# Side-chain changes in a minibinder against cytochrome c

A tyrosine just ahead of the heme-attachment motif marks the site studied here on cytochrome c from Anaerolineae. All structures and binding effects described below were predicted by computation, and none was measured in a laboratory.

Target sequence: MAAAGCDHRPQATTPPEATKAPEKPAMVGDVAKGEADYNQYCIACHGPGATGVQGLGKSWVTSEFIKGQTDDQLVAFIKVGRPASDPANTTGVDMPPKGGNPALNDQQLYDIVAYMRSINKP

Starting minibinder: SEEEERAHRAFGRRQMEWVRRILLRKAREKGVPEEEFERRMRLYARMVEDAQRAARMGLKIPDYAEEVQSVLNLQ

The two are predicted to dock like this:
Amino acid sequence: MAAAGCDHRPQATTPPEATKAPEKPAMVGDVAKGEADYNQYCIACHGPGATGVQGLGKSWVTSEFIKGQTDDQLVAFIKVGRPASDPANTTGVDMPPKGGNPALNDQQLYDIVAYMRSINKP
Amino acid sequence: SEEEERAHRAFGRRQMEWVRRILLRKAREKGVPEEEFERRMRLYARMVEDAQRAARMGLKIPDYAEEVQSVLNLQ
């Protein structure tokens, strides 16, 4: 008869992993200001109403990527851009950091994200 | 002020030049004749510039979605 003895070893305490951070952003965006900044700085690539331009900027209205990101993550994404070499880049076209406008500050980026959220369909 | 307006227009020109280069490459991939591309590009650039100007003035941008999509999809 084989007897399996299990010695109890001390268990490492593992903190529970948060499955999802709260949706509260580091800064609060103003949708109206975000729309104005979108129309000034983003519209050339993503089109009026952020409905997308074929071969260039994708639609924000139908974007699944936006749904999977927090506001902080979206702001970080805009700051970094998406080069054509990125596997997630489906257009083959660079999205430059901040849409090519290094003068955008954090508040403006959160405003733009608030606008993006307001038009993104569930 | 005139300096701010000049800066906004300079940014808009640089951005549209970048956009134009990208769209030209895509137009070649789709077989769009260069003359037709230039026509579409000119119309698109004008609509974008008008929207950017309205935004700088604090004006609400009219709903141009259908008109812009029509211009970009001139096939």

The binder's first helix lay against target Y41, A44, L56 and V93, its second against target N39, Q40, I43 and A44, and its C-terminal segment against target P48 and V53. Each mutant was made from, and compared with, the current lead. All changes refer to binder residues.

## A51S

A51S, in helix 2, was predicted to be beneficial and became the current lead. Like alanine, serine only grazed target N39 and I43, but binder V48 now packed against target I43, and binder Y44 against target V53. The small polar side chain may have helped the helix settle.

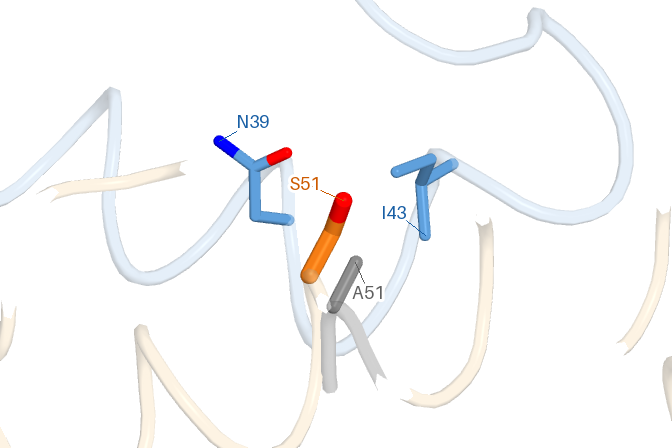
A51S beside target N39 and I43, with the old side chain gray, the new one orange and target residues blue. The close-ups each come from a single predicted structure, whose polar contacts are dashed; the text counts only contacts that most of the models share.

## K26H

The helix 1 change K26H was predicted to be neutral and was not kept. Lysine had skimmed target Q54, whereas histidine packed against target G55 and hydrogen-bonded to its backbone, without evident advantage.

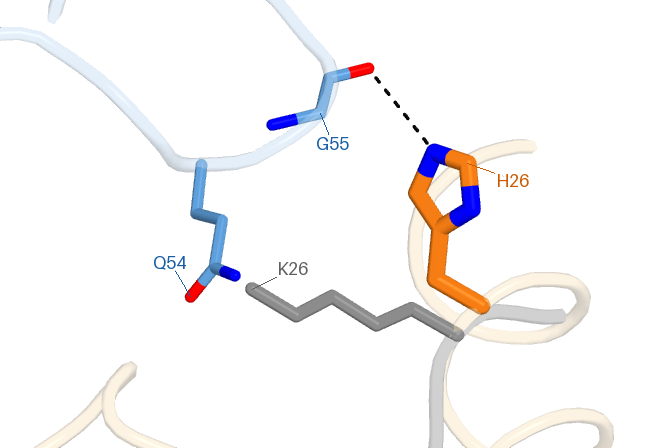
K26H with target Q54 and G55.

## W18Y

For W18Y, in helix 1, the prediction was neutral, and the current lead stood. Tryptophan had covered target C45, L56 and V93. Tyrosine retained only V93 but hydrogen-bonded to the backbone of target D94, perhaps offsetting the lost packing.

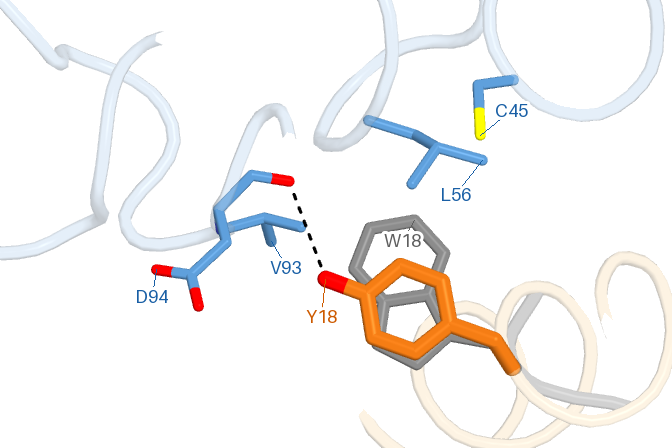
W18Y with target C45, L56, V93 and D94.

## V48F+Q52M+Y64V+V68F

V48F+Q52M+Y64V+V68F was predicted to be strongly deleterious. The original residues had rested on target I43, A44 and P48, but the mutant could not be placed reliably on the target. Replacing valines with bulky rings may have crowded this surface, although no change was isolated.

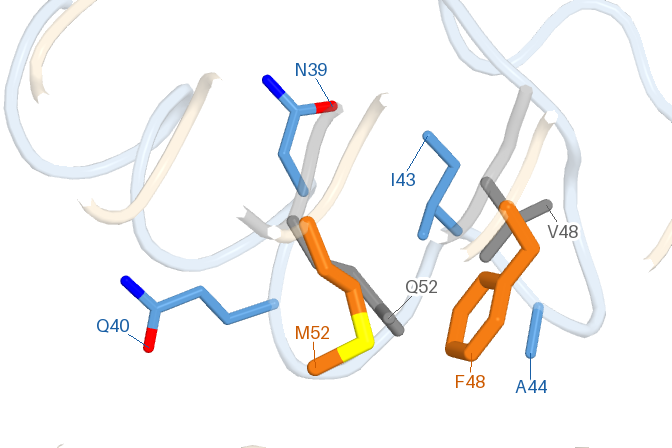
V48F and Q52M with target N39, Q40, I43 and A44.

## F11Y+S51N+A55Y+R56H

The combination F11Y+S51N+A55Y+R56H was predicted to be deleterious. Binder Y11 added a hydrogen bond to the backbone of target G99, and binder N51 packed against target I43 and P48. However, binder Y55 exchanged target N39 for E35, and position 56 lost target Q40. The larger residues may have displaced helix 2.

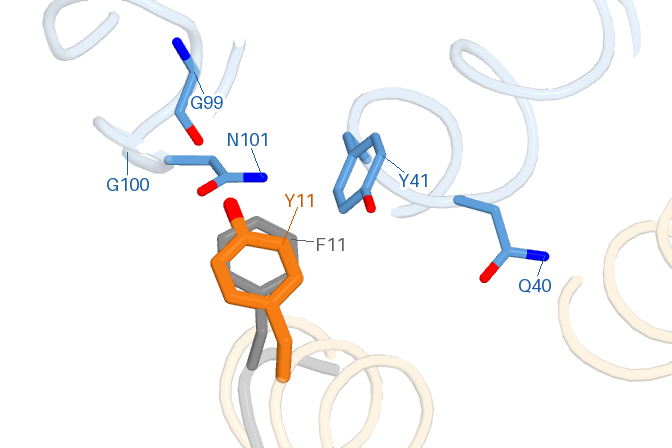
F11Y with target Q40, Y41, G99, G100 and N101.

## H8A

H8A, in helix 1, was predicted to be beneficial and joined A51S in the current lead. Histidine had packed against target Y41, while alanine only brushed target Q40 and Y41. Less bulk may have eased the helix's approach, though the contacts did not establish this.

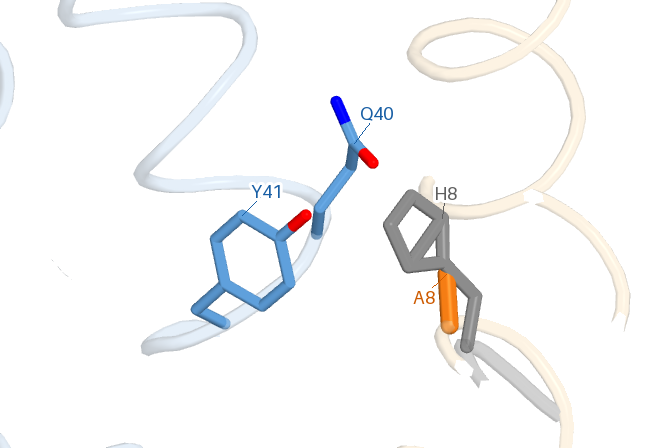
H8A beside target Q40 and Y41.

## Q15I+V19L+K26H+Q69N

A strongly deleterious effect was predicted for Q15I+V19L+K26H+Q69N. Isoleucine could not replace the hydrogen bonds from binder Q15 to the backbone of target Y41 and G99, a plausible cost. Binder L19 kept valine's partners, H26 lost target G55, and N69 bonded to the backbone of target Q54 instead of to T51.

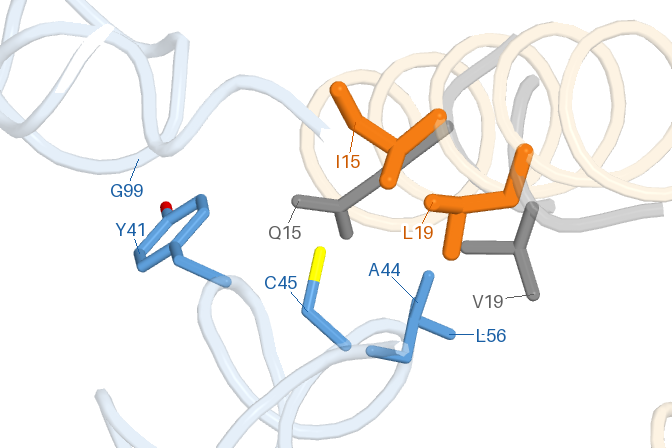
V19L and Q15I with target Y41, A44, C45, L56 and G99.

## A55T

On its own, A55T was predicted to be deleterious. Alanine in helix 2 had nestled against target A36, N39 and Q40, whereas threonine reached only A36. A branched side chain probably fitted this close approach poorly.

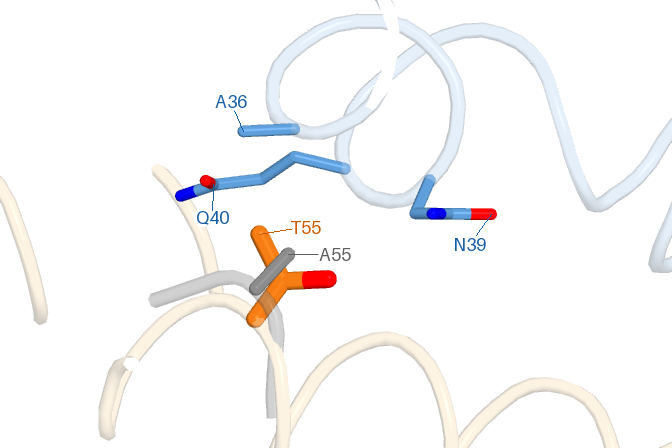
A55T with target A36, N39 and Q40.

## M41F

M41F, in helix 2, was predicted to be neutral and was set aside. Neither side chain made lasting contact with the target, consistent with a position outside the interface.

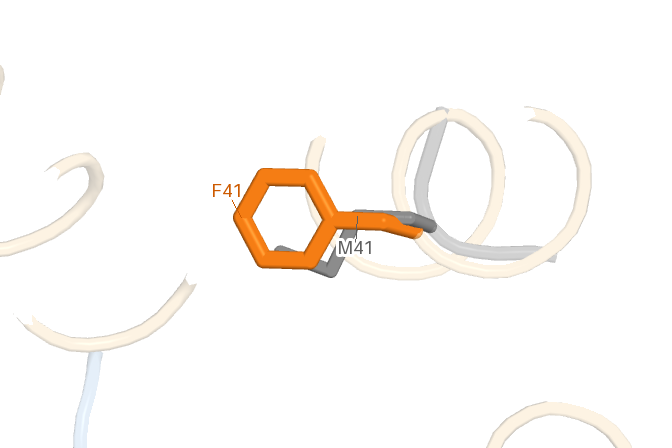
M41F, with no target residue near enough to draw.

## W18F+I61K+A65V+Q69L

The mutant W18F+I61K+A65V+Q69L was predicted to be deleterious. Binder position 18 lost target C45, L56 and V93, position 61 lost target E35 and N39, and position 69 lost its hydrogen bond to target T51. New packing of binder V65 against target T51 apparently did not compensate.

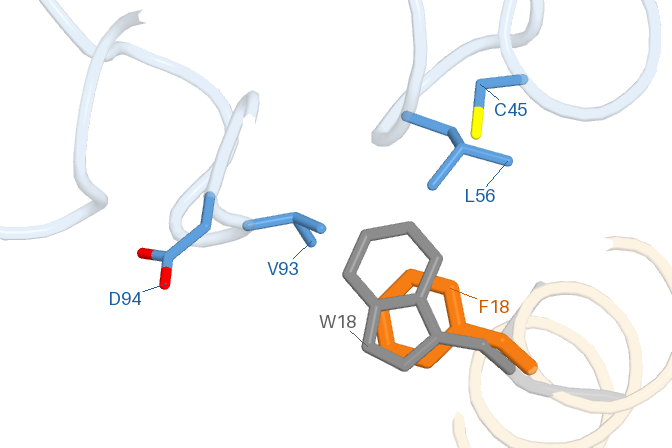
W18F with target C45, L56, V93 and D94.

## E4R+W18R+M41F+N73V

E4R+W18R+M41F+N73V was predicted to be strongly beneficial, and all four changes entered the current lead. Binder R18 traded tryptophan's packing for a hydrogen bond to the backbone of target D94, while the other three had no stable target contact. Elsewhere, binder K26 bonded to the backbone of target T91, and binder Q15 lost its bond to target Y41.

Arginine suits backbone carbonyls and acidic surroundings, but its contribution could not be separated from the rest. Only M41F had been tried alone, with a neutral prediction.

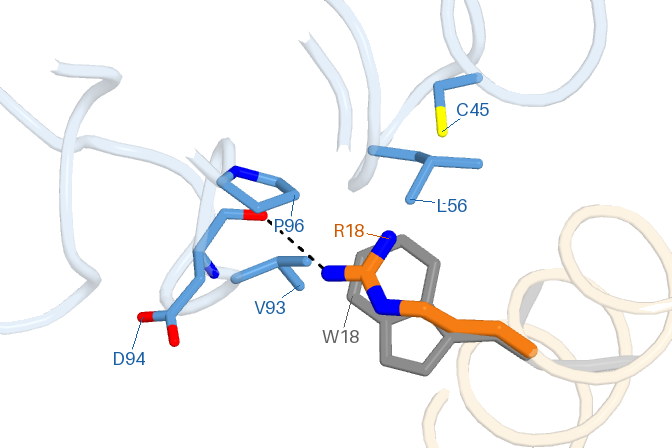
W18R with target C45, L56, V93, D94 and P96.

## F11N+R18V+V48A+V68S

For F11N+R18V+V48A+V68S, the predicted effect was strongly deleterious. Binder N11 scarcely reached target Y41 and N101, V18 lost the bond to target D94 and met target A4, and A48 only grazed target I43. Binder S68 stayed on target P48. Shrinking several side chains together probably left the interface underpacked.

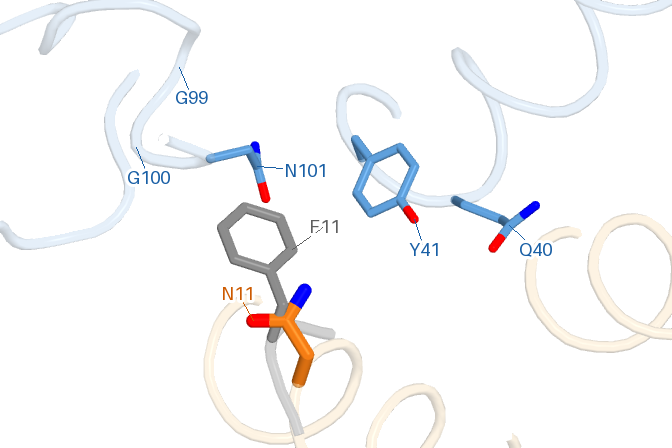
F11N with target Q40, Y41, G99, G100 and N101.

## A8E+Y44R+L72H+L74N

A8E+Y44R+L72H+L74N was predicted to be deleterious. Binder E8 gained a hydrogen bond to target Y41, but R44 lacked tyrosine's bonds to the backbone of target I43 and A44. The polar replacements for binder L72 and L74 left target V53 and Q54. These losses presumably outweighed the gain.

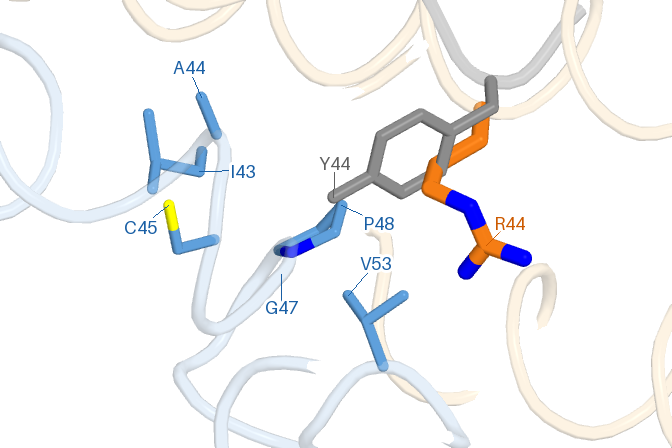
Y44R with target I43, A44, C45, G47, P48 and V53.

## R18Y+V48S+A65V+V68N

Together, R18Y+V48S+A65V+V68N were predicted to be strongly deleterious. Binder Y18 packed against target V93 without arginine's bond to D94. Binder S48 and N68 both lost target P48, although V65 reached it. Polar side chains likely made poorer partners for the proline ring.

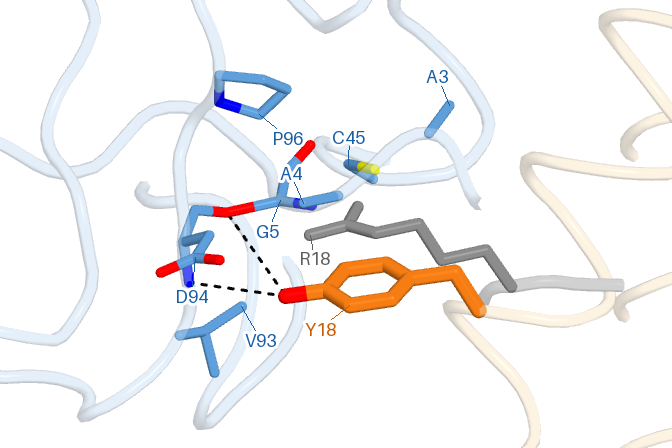
R18Y with target A3, A4, G5, C45, V93, D94 and P96.

## S51H

The single change S51H was predicted to be strongly deleterious. Histidine pressed against target N39, I43 and P48, where serine had made only glancing contact. Binder Y64 lost target P48 and binder L72 lost target V53, suggesting that the ring pushed the C-terminal segment away.

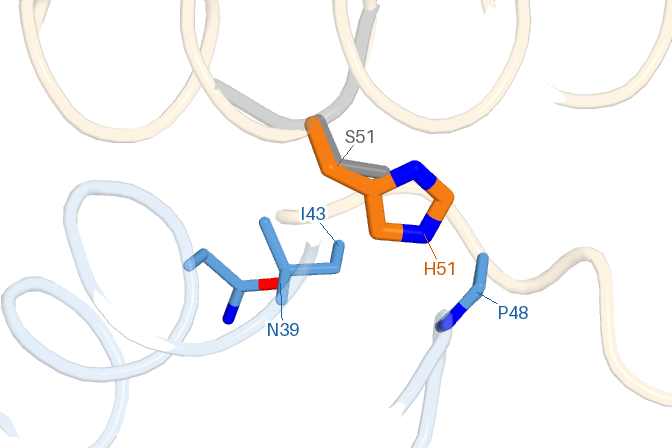
S51H with target N39, I43 and P48.

## S51A

Reversion by S51A was predicted to be strongly deleterious. Both residues lay lightly against target N39 and I43, so direct contacts did not explain the effect. Binder A55 lost target Q40 and binder Q69 lost its bond to target T51, again suggesting an indirect role for serine.

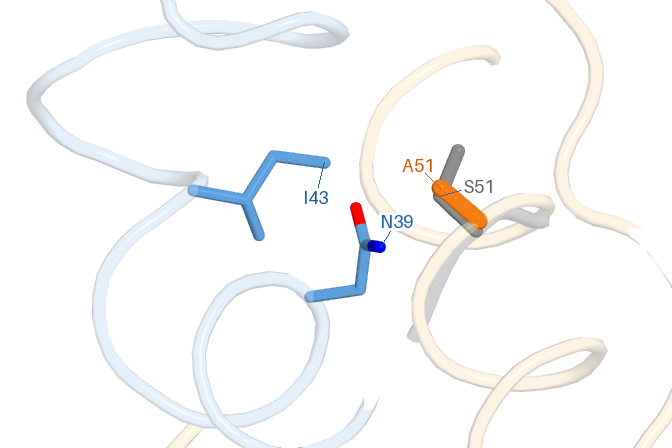
S51A beside target N39 and I43.

## F11Y

Tried alone, F11Y was predicted to be deleterious. Tyrosine preserved the packing against target Y41, G100 and N101 and added hydrogen bonds to the backbone of Y41 and G99, while binder L74 lost target Q54. Burying the hydroxyl may have cost more than its bonds returned.

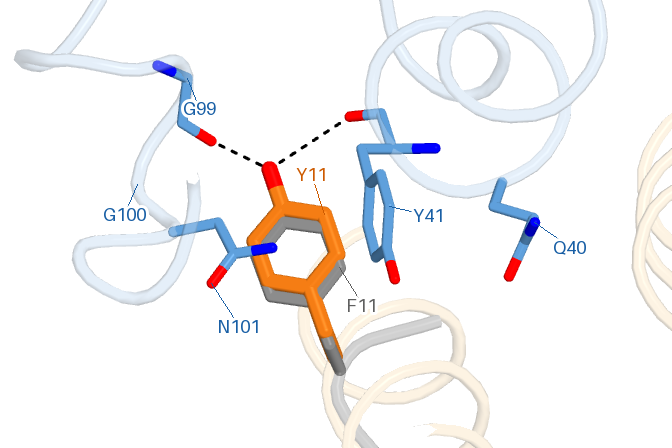
F11Y with target Q40, Y41, G99, G100 and N101.

## R56S

R56S, in helix 2, was predicted to be deleterious. Arginine had packed against target Q40, which serine did not reach, and neighboring binder A55 lost target A36 and Q40. The long side chain probably helped seat this end of the helix.

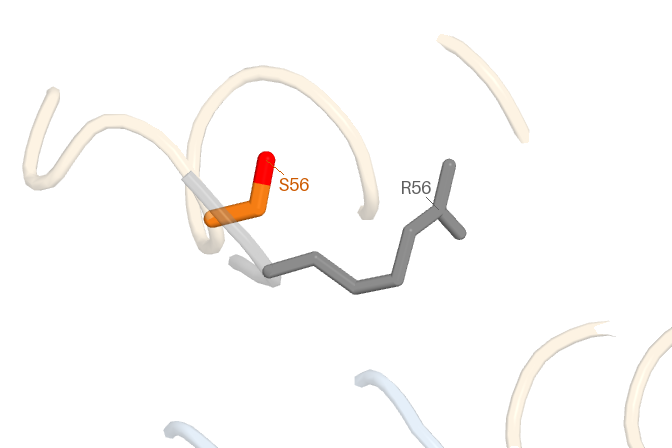
R56S, with the old binder laid onto the new pose and no target residue near enough to draw.

## The final design

The best design was the E4R+W18R+M41F+N73V mutant, which also carried A51S and H8A. It was predicted to be much improved over the start, with a confidently modelled interface.

Final sequence: SEERERAARAFGRRQMERVRRILLRKAREKGVPEEEFERRFRLYARMVEDSQRAARMGLKIPDYAEEVQSVLVLQ

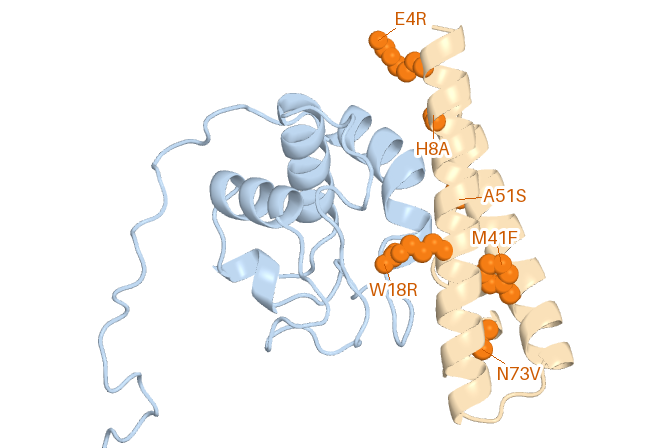
The final complex, with the target pale blue, the binder pale orange and side chains differing from the start shown as orange spheres.

## What the predictions favored

Along helix 1, the predictions favored a small residue at binder position 8 and phenylalanine at 11, both against target Y41. Binder V19, I22 and L23 supplied nonpolar cover for target L56, while Q15, R18 and K26 bonded to the backbone of target G99, D94 and T91.

Along helix 2, they favored serine at binder position 51, alanine at 55 and a long side chain such as arginine at 56, facing target A36 to I43. Binder Y44 bonded to the backbone of target I43 and A44. Binder V48, Y64 and V68 surrounded target P48, while I61, Q69, L72 and L74 held the edges. Support for most of these latter residues, and for Q15 and R18, came only from combined changes.

The predictions argued against added bulk at binder positions 51 and 55, alanine at 51, a hydroxyl on the ring at 11 and truncation at 56. Less certainly, they disfavored bulky rings or small polar residues in place of the valines at 48 and 68. Extra hydrogen bonds did not by themselves improve predicted binding.